# Fitting a nanobody to the helices of TnpV

A helical surface that mixes charged, polar and greasy side chains poses a chemical problem: a binder must cover the greasy groups without stranding the others away from water and without partners. Here the target is the TnpV protein of Ructibacterium gallinarum, possibly a single domain of it, and the binder is a nanobody. All structures and binding outcomes below are computed, and none is measured.

Target sequence: MTELTYTQNGDYLMPDLTAEVQSQRIGKYGMIRLKFLKNNRRSLYSAMKIKGTLMEHLTEMDKIAREQVEGMVSQMAQAESVTEQMKADNPLEWTRRMNNFKHSAEEIVISSLLHS

Starting nanobody: QVQLVESGGGLVQAGGSLRLSCAVSGRYFSSLTMGWFRQAPGKEREFVAGIISSDGSTYVADSAKGRFTISRDNAKNSVYLQMDSLKPEDTALYYCAASYINRPEYIGKAIAYLYWGQGTQVTVSS

Modelled complex:
Amino acid sequence: MTELTYTQNGDYLMPDLTAEVQSQRIGKYGMIRLKFLKNNRRSLYSAMKIKGTLMEHLTEMDKIAREQVEGMVSQMAQAESVTEQMKADNPLEWTRRMNNFKHSAEEIVISSLLHS
Amino acid sequence: QVQLVESGGGLVQAGGSLRLSCAVSGRYFSSLTMGWFRQAPGKEREFVAGIISSDGSTYVADSAKGRFTISRDNAKNSVYLQMDSLKPEDTALYYCAASYINRPEYIGKAIAYLYWGQGTQVTVSS
């Protein structure tokens, strides 16, 4: 949870937007996409900033990436028979397997979608 | 790892028909929402047709409605695009694409597709 900071402006307090608050707005995959654009797609990054479409792009990419990861993890778990029964019988192993699926799915989504 | 290989493109006269095929590798085929996109020279890639993994619902772009039909064969791990009443403006490189997202609002968004084939050329002469 990122703490909001405030700046006084006359008689009012107004919240500042910090890097941590921006991360909460666009999400983990949105931030990965942002870093990639800034470092590897400068012309596109600048164009989106000038047009005012950057934040919309980043939030959309985060949502799409998140749904791809979730779908891939579900399919990997089904394919390897990682079930609710295993979660009940051996929760530490279940957690290990699910984390491994997530790391594998994220690697694919980052390389294929976010870094494109 | 999913690989997509398109085939069935070629040269055809206006008014003719072609059937494109997309062979999909891997054991996850039945969970993949599949789409066909096309790209003409100097244009952005555009959606042509898609089929949702969860319920088999099909969607066809307005430019192709009534002329193009998408289908899938889970036994052969294949998706097809039947193209009838072809026009010169259908000339393009046609791509098969796959996504784990099964929501209709994403069917026409190229950004939502994770895997892409190399494309098969369709050329429609007058």
């Amino acid at each position: 949870m990122t703490e909001l900071t405030y700046t006084q402006n006359g008689d009012y307090l107004m919240p500042d937007l910090t890097a941590e608050v921006q991360s909460q707005r666009i999400g983990k995959y949105g931030m990965i996409r942002l870093k990639f654009l800034k470092n590897n797609r400068r012309s596109l990054y600048s164009a989106m900033k000038i047009k005012g479409t950057l934040m919309e792009h980043l939030t959309e990419m985060d949502k799409i990436a998140r749904e791809q990861v979730e779908g891939m993890v579900s399919q990997m778990a089904q394919a390897e028979s990682v079930t609710e029964q295993m979660k009940a019988d051996n929760p530490l192993e279940w957690t290990r397997r699910m984390n491994n699926f997530k790391h594998s799915a994220e690697e694919i989504v980052i390389s294929s979608l976010l870094h494109s | 790892q999913v690989q997509l290989v398109e085939s069935g493109g070629g040269l055809v006269q206006a008014g003719g028909s072609l059937r494109l095929s997309c062979a999909v590798s891997g054991r996850y085929f039945s969970s993949l929402t599949m789409g066909w996109f096309r790209q003409a020279p100097g244009k952005e890639r555009e959606f042509v047709a898609g089929i949702i993994s969860s319920d088999g619902s099909t969607y066809v772009a307005d430019s192709a409605k009534g002329r193009f039909t998408i289908s899938r064969d889970n036994a052969k791990n294949s998706v097809y695009l039947q193209m009838d009443s072809l026009k010169p403006e259908d000339t393009a490189l046609y791509y098969c694409a796959a996504s784990y997202i099964n929501r209709p609002e994403y069917i026409g968004k190229a950004i939502a597709y994770l895997y892409w084939g190399q494309g098969t050329q369709v050329t429609v002469s007058s």

Numbering runs sequentially along each chain, not by an antibody scheme. Edits are always in the binder, whose binding loops are CDR1, CDR2 and CDR3. Each mutant is compared with the parent, meaning the best design so far.

## CDR1 and CDR3 against the helices

What does R27V + Y106K do? R27 lies in CDR1 and Y106 in CDR3, and their contacts are unknown because the starting nanobody cannot be placed reliably.

Result: Predicted binding is improved, and this mutant becomes the parent. K106 forms a salt bridge with target E67, though it also lies near the like charge of target K63. V27 makes no lasting contact. The charge pair may help locate the loop, but neither edit is tested alone.

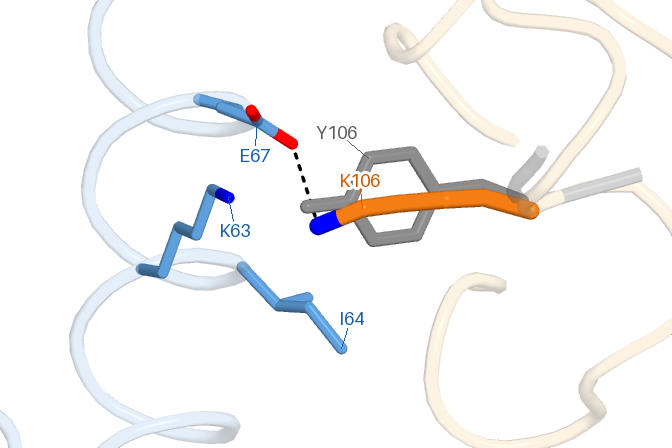
Y106K beside target K63, I64 and E67, with the old side chain gray, the new one orange and target residues blue. Here and below, any dashes link polar atoms that lie close in one sampled model; only those that persist from model to model count as bonds in the text.

How does S31Y + I101L + L114N fare? In CDR1, S31 grazes target Q75. In CDR3, I101 rests on target I64, E67 and Q68, and L114 on target V109 and S112.

Result: Predicted binding is greatly improved, and all three edits pass into the new parent. Y31 lies against target Q75 and M76, while L101 keeps target E67 and Q68. N114 hydrogen-bonds to target Q68 and S112 and sits against S112 and L113.

Other binder residues adjust too. K106 and A112 gain contact with target I64. Y100 reaches target I108, giving up target G71, Q75 and a backbone hydrogen bond to Q68. An amide plausibly suits the polar neighbors of position 114 better than leucine does, though the credit cannot be divided.

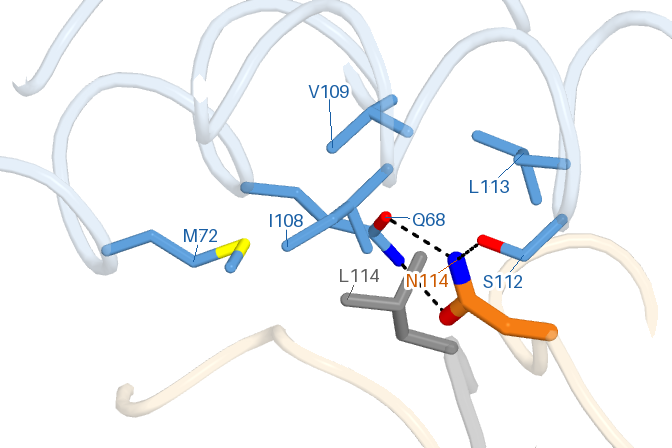
L114N among target Q68, M72, I108, V109, S112 and L113.

## The binder's tyrosines and their neighbors

What follows from Y28L + K109H + Y115L? Y28 in CDR1 touches target I108. In CDR3, K109 forms a salt bridge with target E60, and Y115 leans on target S112.

Result: Predicted binding is sharply reduced, and the parent stays. With no dependable model of the complex, new contacts cannot be read. Histidine is shorter than lysine and mostly uncharged, so the salt bridge is probably lost; removing the Y115 ring may also matter.

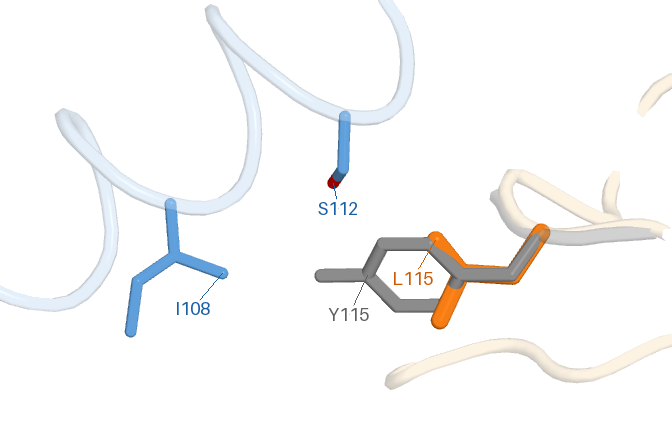
Y115L laid onto the parent's pose, with target I108 and S112.

What about Y100F + A112W + Y115N, all in CDR3? Y100 contacts target Q68, M72 and I108, and Y115 touches target S112. A112 sits against target I64, its backbone hydrogen-bonded to target Q68.

Result: These edits are expected to hurt badly, and the binder's position becomes uncertain. Tryptophan may be too large for the space alanine occupies, but the Y100 hydroxyl and Y115 ring disappear at the same time.

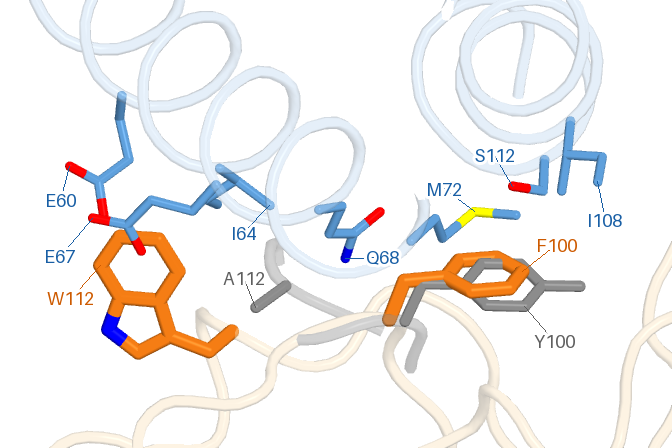
Y100F + A112W with target E60, I64, E67, Q68, M72, I108 and S112.

How does Y28W + N102L + K106I compare? Y28 touches target I108, and N102 in CDR3 brushes target G71 and Q75. K106 pairs with target E67, rests on I64 and lies near K63.

Result: Predicted binding is reduced, so the edits are dropped. L102 settles against target G71 and Q75, but W28 has no consistent partner and I106 only skims target I64 and E67. The salt bridge may be worth more than the added greasy contact and the relief from like-charge repulsion.

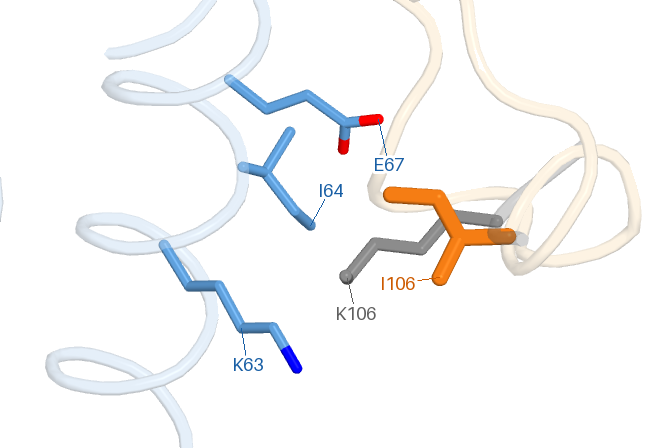
K106I near target K63, I64 and E67.

What is the effect of Y31F + N114S? Y31 covers target Q75 and M76, while N114 hydrogen-bonds to target Q68 and S112 and touches L113.

Result: Conservative as the edits look, predicted binding is much reduced and no trustworthy arrangement emerges. Serine may be too short to link both target partners as asparagine does. The missing Y31 hydroxyl is not separately tested.

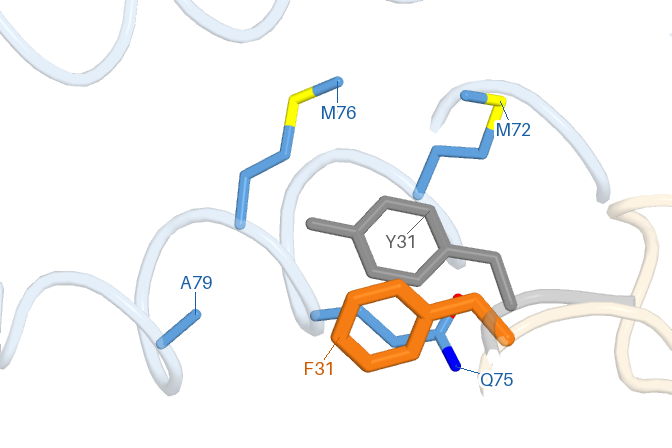
Y31F superposed on the parent's pose, with target M72, Q75, M76 and A79.

Where does Y100M + Y115T lead? Y100 spans target Q68, M72 and I108, and Y115 lies on target S112.

Result: A large loss in binding is predicted, with no clear docking position. Flexible methionine and small threonine probably cannot reproduce the broad, rigid faces of the rings, though either edit could be responsible.

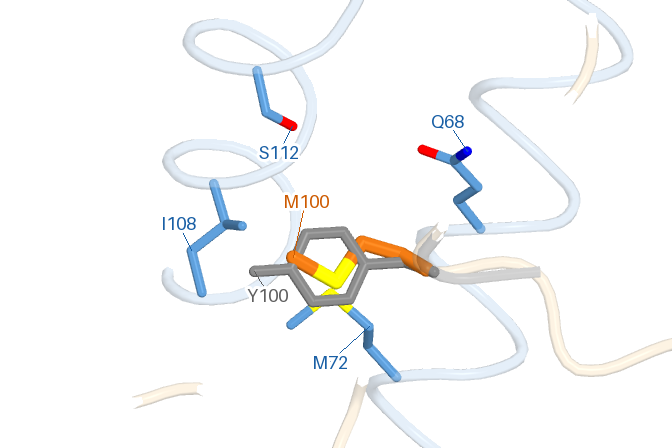
Y100M with target Q68, M72, I108 and S112.

## Around target Q68 and Q75

What happens with S99F + L101N in CDR3? S99 hydrogen-bonds to target Q68, and L101 lies along target E67 and Q68.

Result: The pair is expected to hurt severely, leaving the complex undefined. Phenylalanine adds bulk and cannot make serine's hydrogen bond. Asparagine may also be a poorer cover than leucine for the carbon stems of those target side chains.

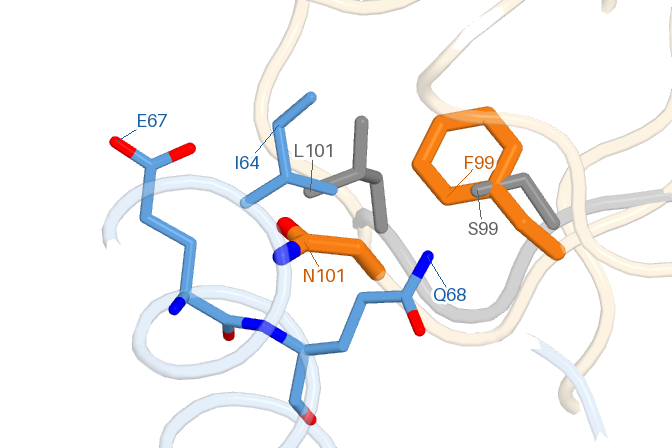
S99F + L101N mapped onto the parent's pose, with target I64, E67 and Q68.

How does Y31S + N102D + N114L perform? Y31 contacts target Q75 and M76, N102 lightly meets target G71 and Q75, and N114 bonds to target Q68 and S112.

Result: Predicted binding falls steeply, and the binder cannot be placed with confidence. Positions 31 and 114 revert to their starting residues, and leucine cannot supply the side-chain hydrogen bonds. An earlier parent did dock with S31 and L114, however, so the new charge at 102, near an acidic helix, may contribute.

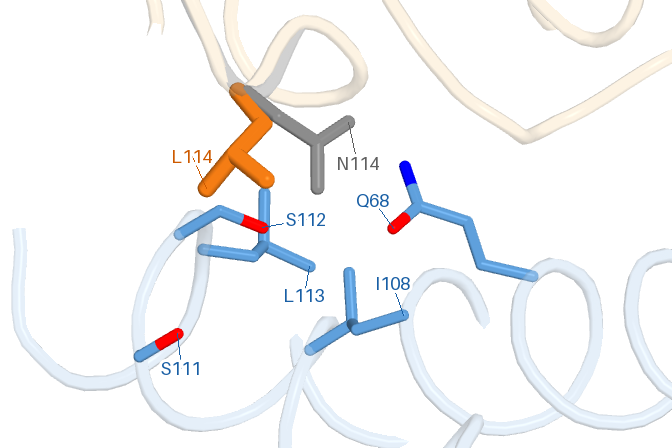
N114L laid onto the parent's pose, with target Q68, I108, S111, S112 and L113.

What does Y28M + Y31E do to CDR1? Y28 touches target I108, and Y31 touches target Q75 and M76.

Result: Predicted binding is essentially unchanged, and the parent is kept. M28 finds no stable contact, and E31 only grazes target Q75. Both rings can apparently go at little cost, which suggests that CDR3 carries the interface and that earlier losses owe more to edits there.

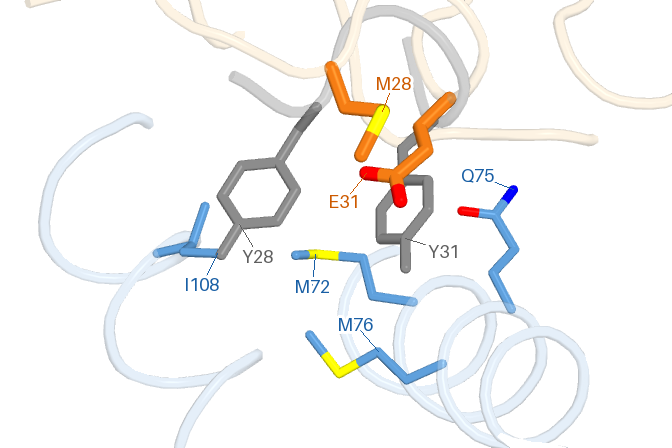
Y28M + Y31E with target M72, Q75, M76 and I108.

## Along CDR3 and the adjoining loops

What comes of S99T + I111Y? S99 hydrogen-bonds to target Q68, and I111 in CDR3 nestles against target E60 and M61.

Result: Binding is predicted to be far weaker, with no reliable fit. Threonine retains a hydroxyl but adds a branch, and tyrosine is much larger than isoleucine. Crowding at either site is plausible.

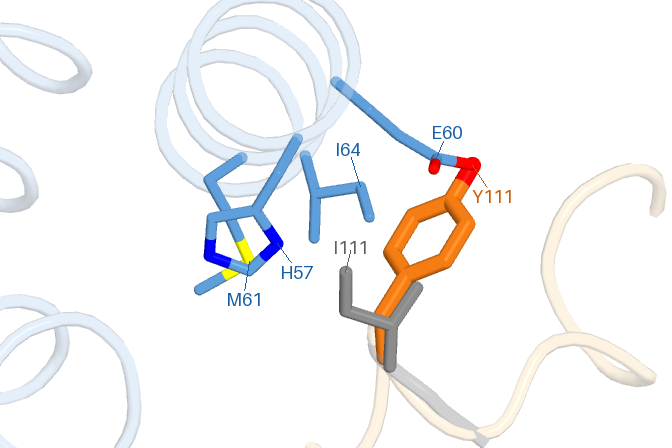
I111Y placed on the parent's pose, with target H57, E60, M61 and I64.

And Y100K + N102I + N114L? Y100 rests on target Q68, M72 and I108, N102 skims target G71 and Q75, and N114 bonds to target Q68 and S112.

Result: Predicted binding is heavily reduced, and the pose is unresolved. The edits put a charge where a ring meets greasy residues, and a hydrocarbon where an amide meets polar ones. Both look mismatched, while the part played by I102 is unknown.

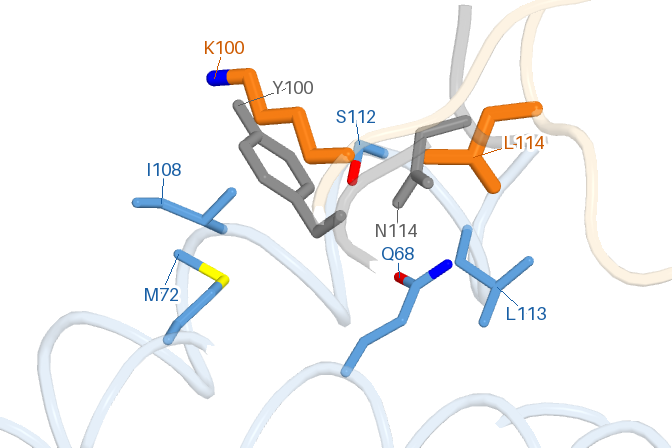
Y100K + N114L with target Q68, M72, I108, S112 and L113.

How does Y31L + I111N turn out? Y31 lies on target Q75 and M76, and I111 on target E60 and M61.

Result: This mutant is expected to bind far less well and has no settled orientation. Since position 31 tolerates glutamate in another mutant, I111N is the likelier cause: a polar amide is a poor partner for target M61.

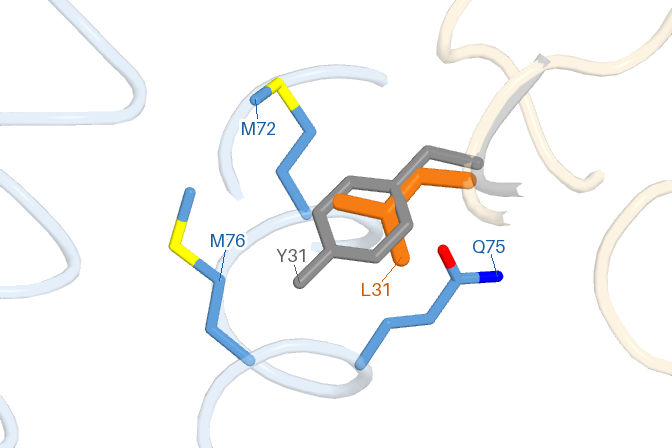
Y31L with target M72, Q75 and M76.

What does S53T + S99M change? S53 in CDR2 has a faint contact with target Q75, and S99 hydrogen-bonds to target Q68.

Result: The edits are expected to hurt, though the complex can still be modelled. T53 makes no steady contact, and M99 merely brushes target Q68. Binder K106 also loses target I64, and binder N114 its contact with target L113. Losing the serine hydrogen bond may loosen the wider loop.

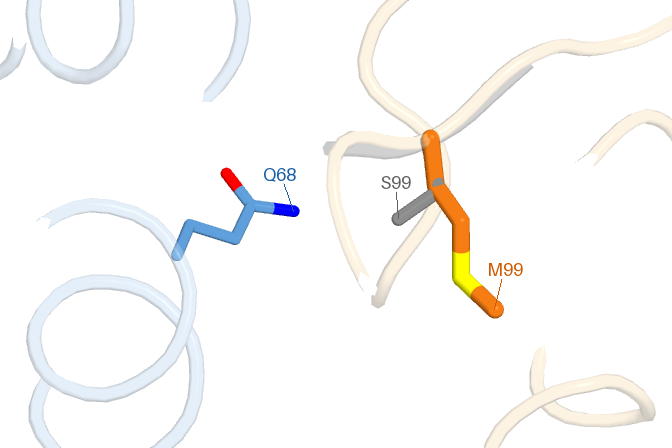
S99M beside target Q68.

What is the outcome of Y100E + N114Q? Y100 contacts target Q68, M72 and I108, while N114 hydrogen-bonds to target Q68 and S112.

Result: Predicted binding drops greatly, and no credible pose remains. Glutamate would bring charge to a largely greasy patch. Glutamine keeps the amide, but its extra length may misalign the hydrogen bonds.

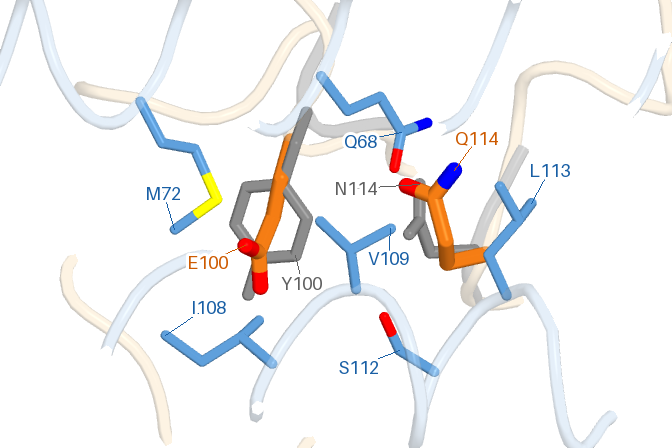
Y100E + N114Q overlaid on the parent's pose, with target Q68, M72, I108, V109, S112 and L113.

How does A112T + N114S fare? A112 touches target I64 and bonds through its backbone to target Q68, which N114 also engages along with target S112.

Result: Here predicted binding is strongly reduced, and the placement is doubtful. A branched threonine could displace the backbone while serine falls short of its partners, so both edits may weaken the links to target Q68.

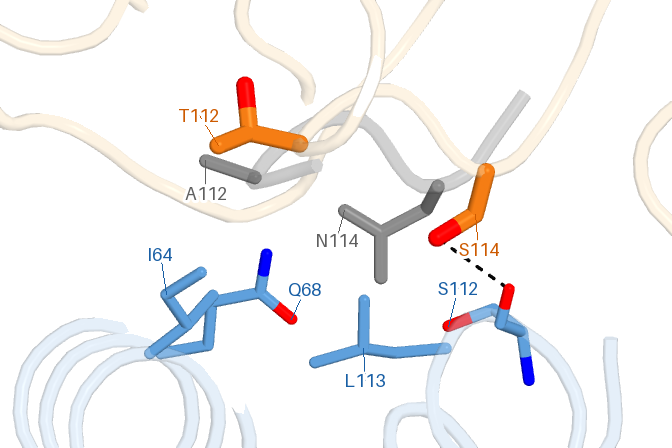
A112T + N114S with target I64, Q68, S112 and L113.

## What this target wants

The best design carries R27V + S31Y + I101L + Y106K + L114N. Its interface is modelled with confidence, and its predicted binding is far better than that of the start.

Final nanobody: QVQLVESGGGLVQAGGSLRLSCAVSGVYFSYLTMGWFRQAPGKEREFVAGIISSDGSTYVADSAKGRFTISRDNAKNSVYLQMDSLKPEDTALYYCAASYLNRPEKIGKAIAYNYWGQGTQVTVSS

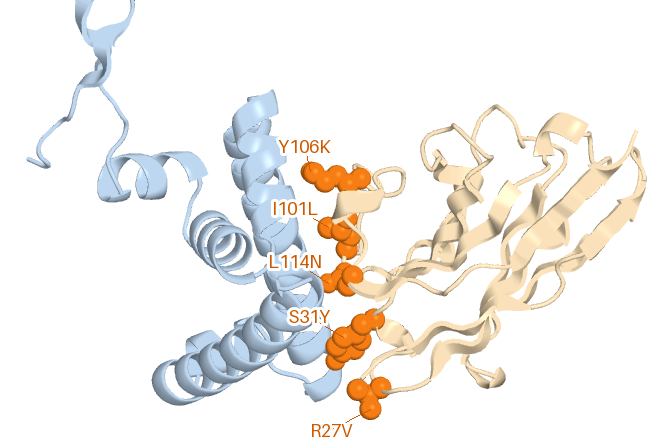
The whole final complex, with the target pale blue, the binder pale orange and side chains that differ from the start as orange spheres.

The predictions favor a CDR3 organized around target Q68, with hydrogen bonds from binder S99, N114 and the backbone of A112. That suggests a small hydroxyl at 99, a short amide at 114 and little bulk at 112. Around this polar center they favor tyrosine at 100 against target M72 and I108, leucine at 101 along target E67 and Q68, isoleucine at 111 against target M61, and tyrosine at 115 on target S112. Binder lysines 106 and 109 complement target E67 and E60. CDR1 positions 28 and 31 appear more forgiving.

The changes to avoid are enlarging the small CDR3 residues, removing its salt bridges or hydrogen bonds, stripping the rings at 100 and 115, and putting charged or polar groups at 100 or 111. Because every mutant combines edits, each of these preferences remains an inference.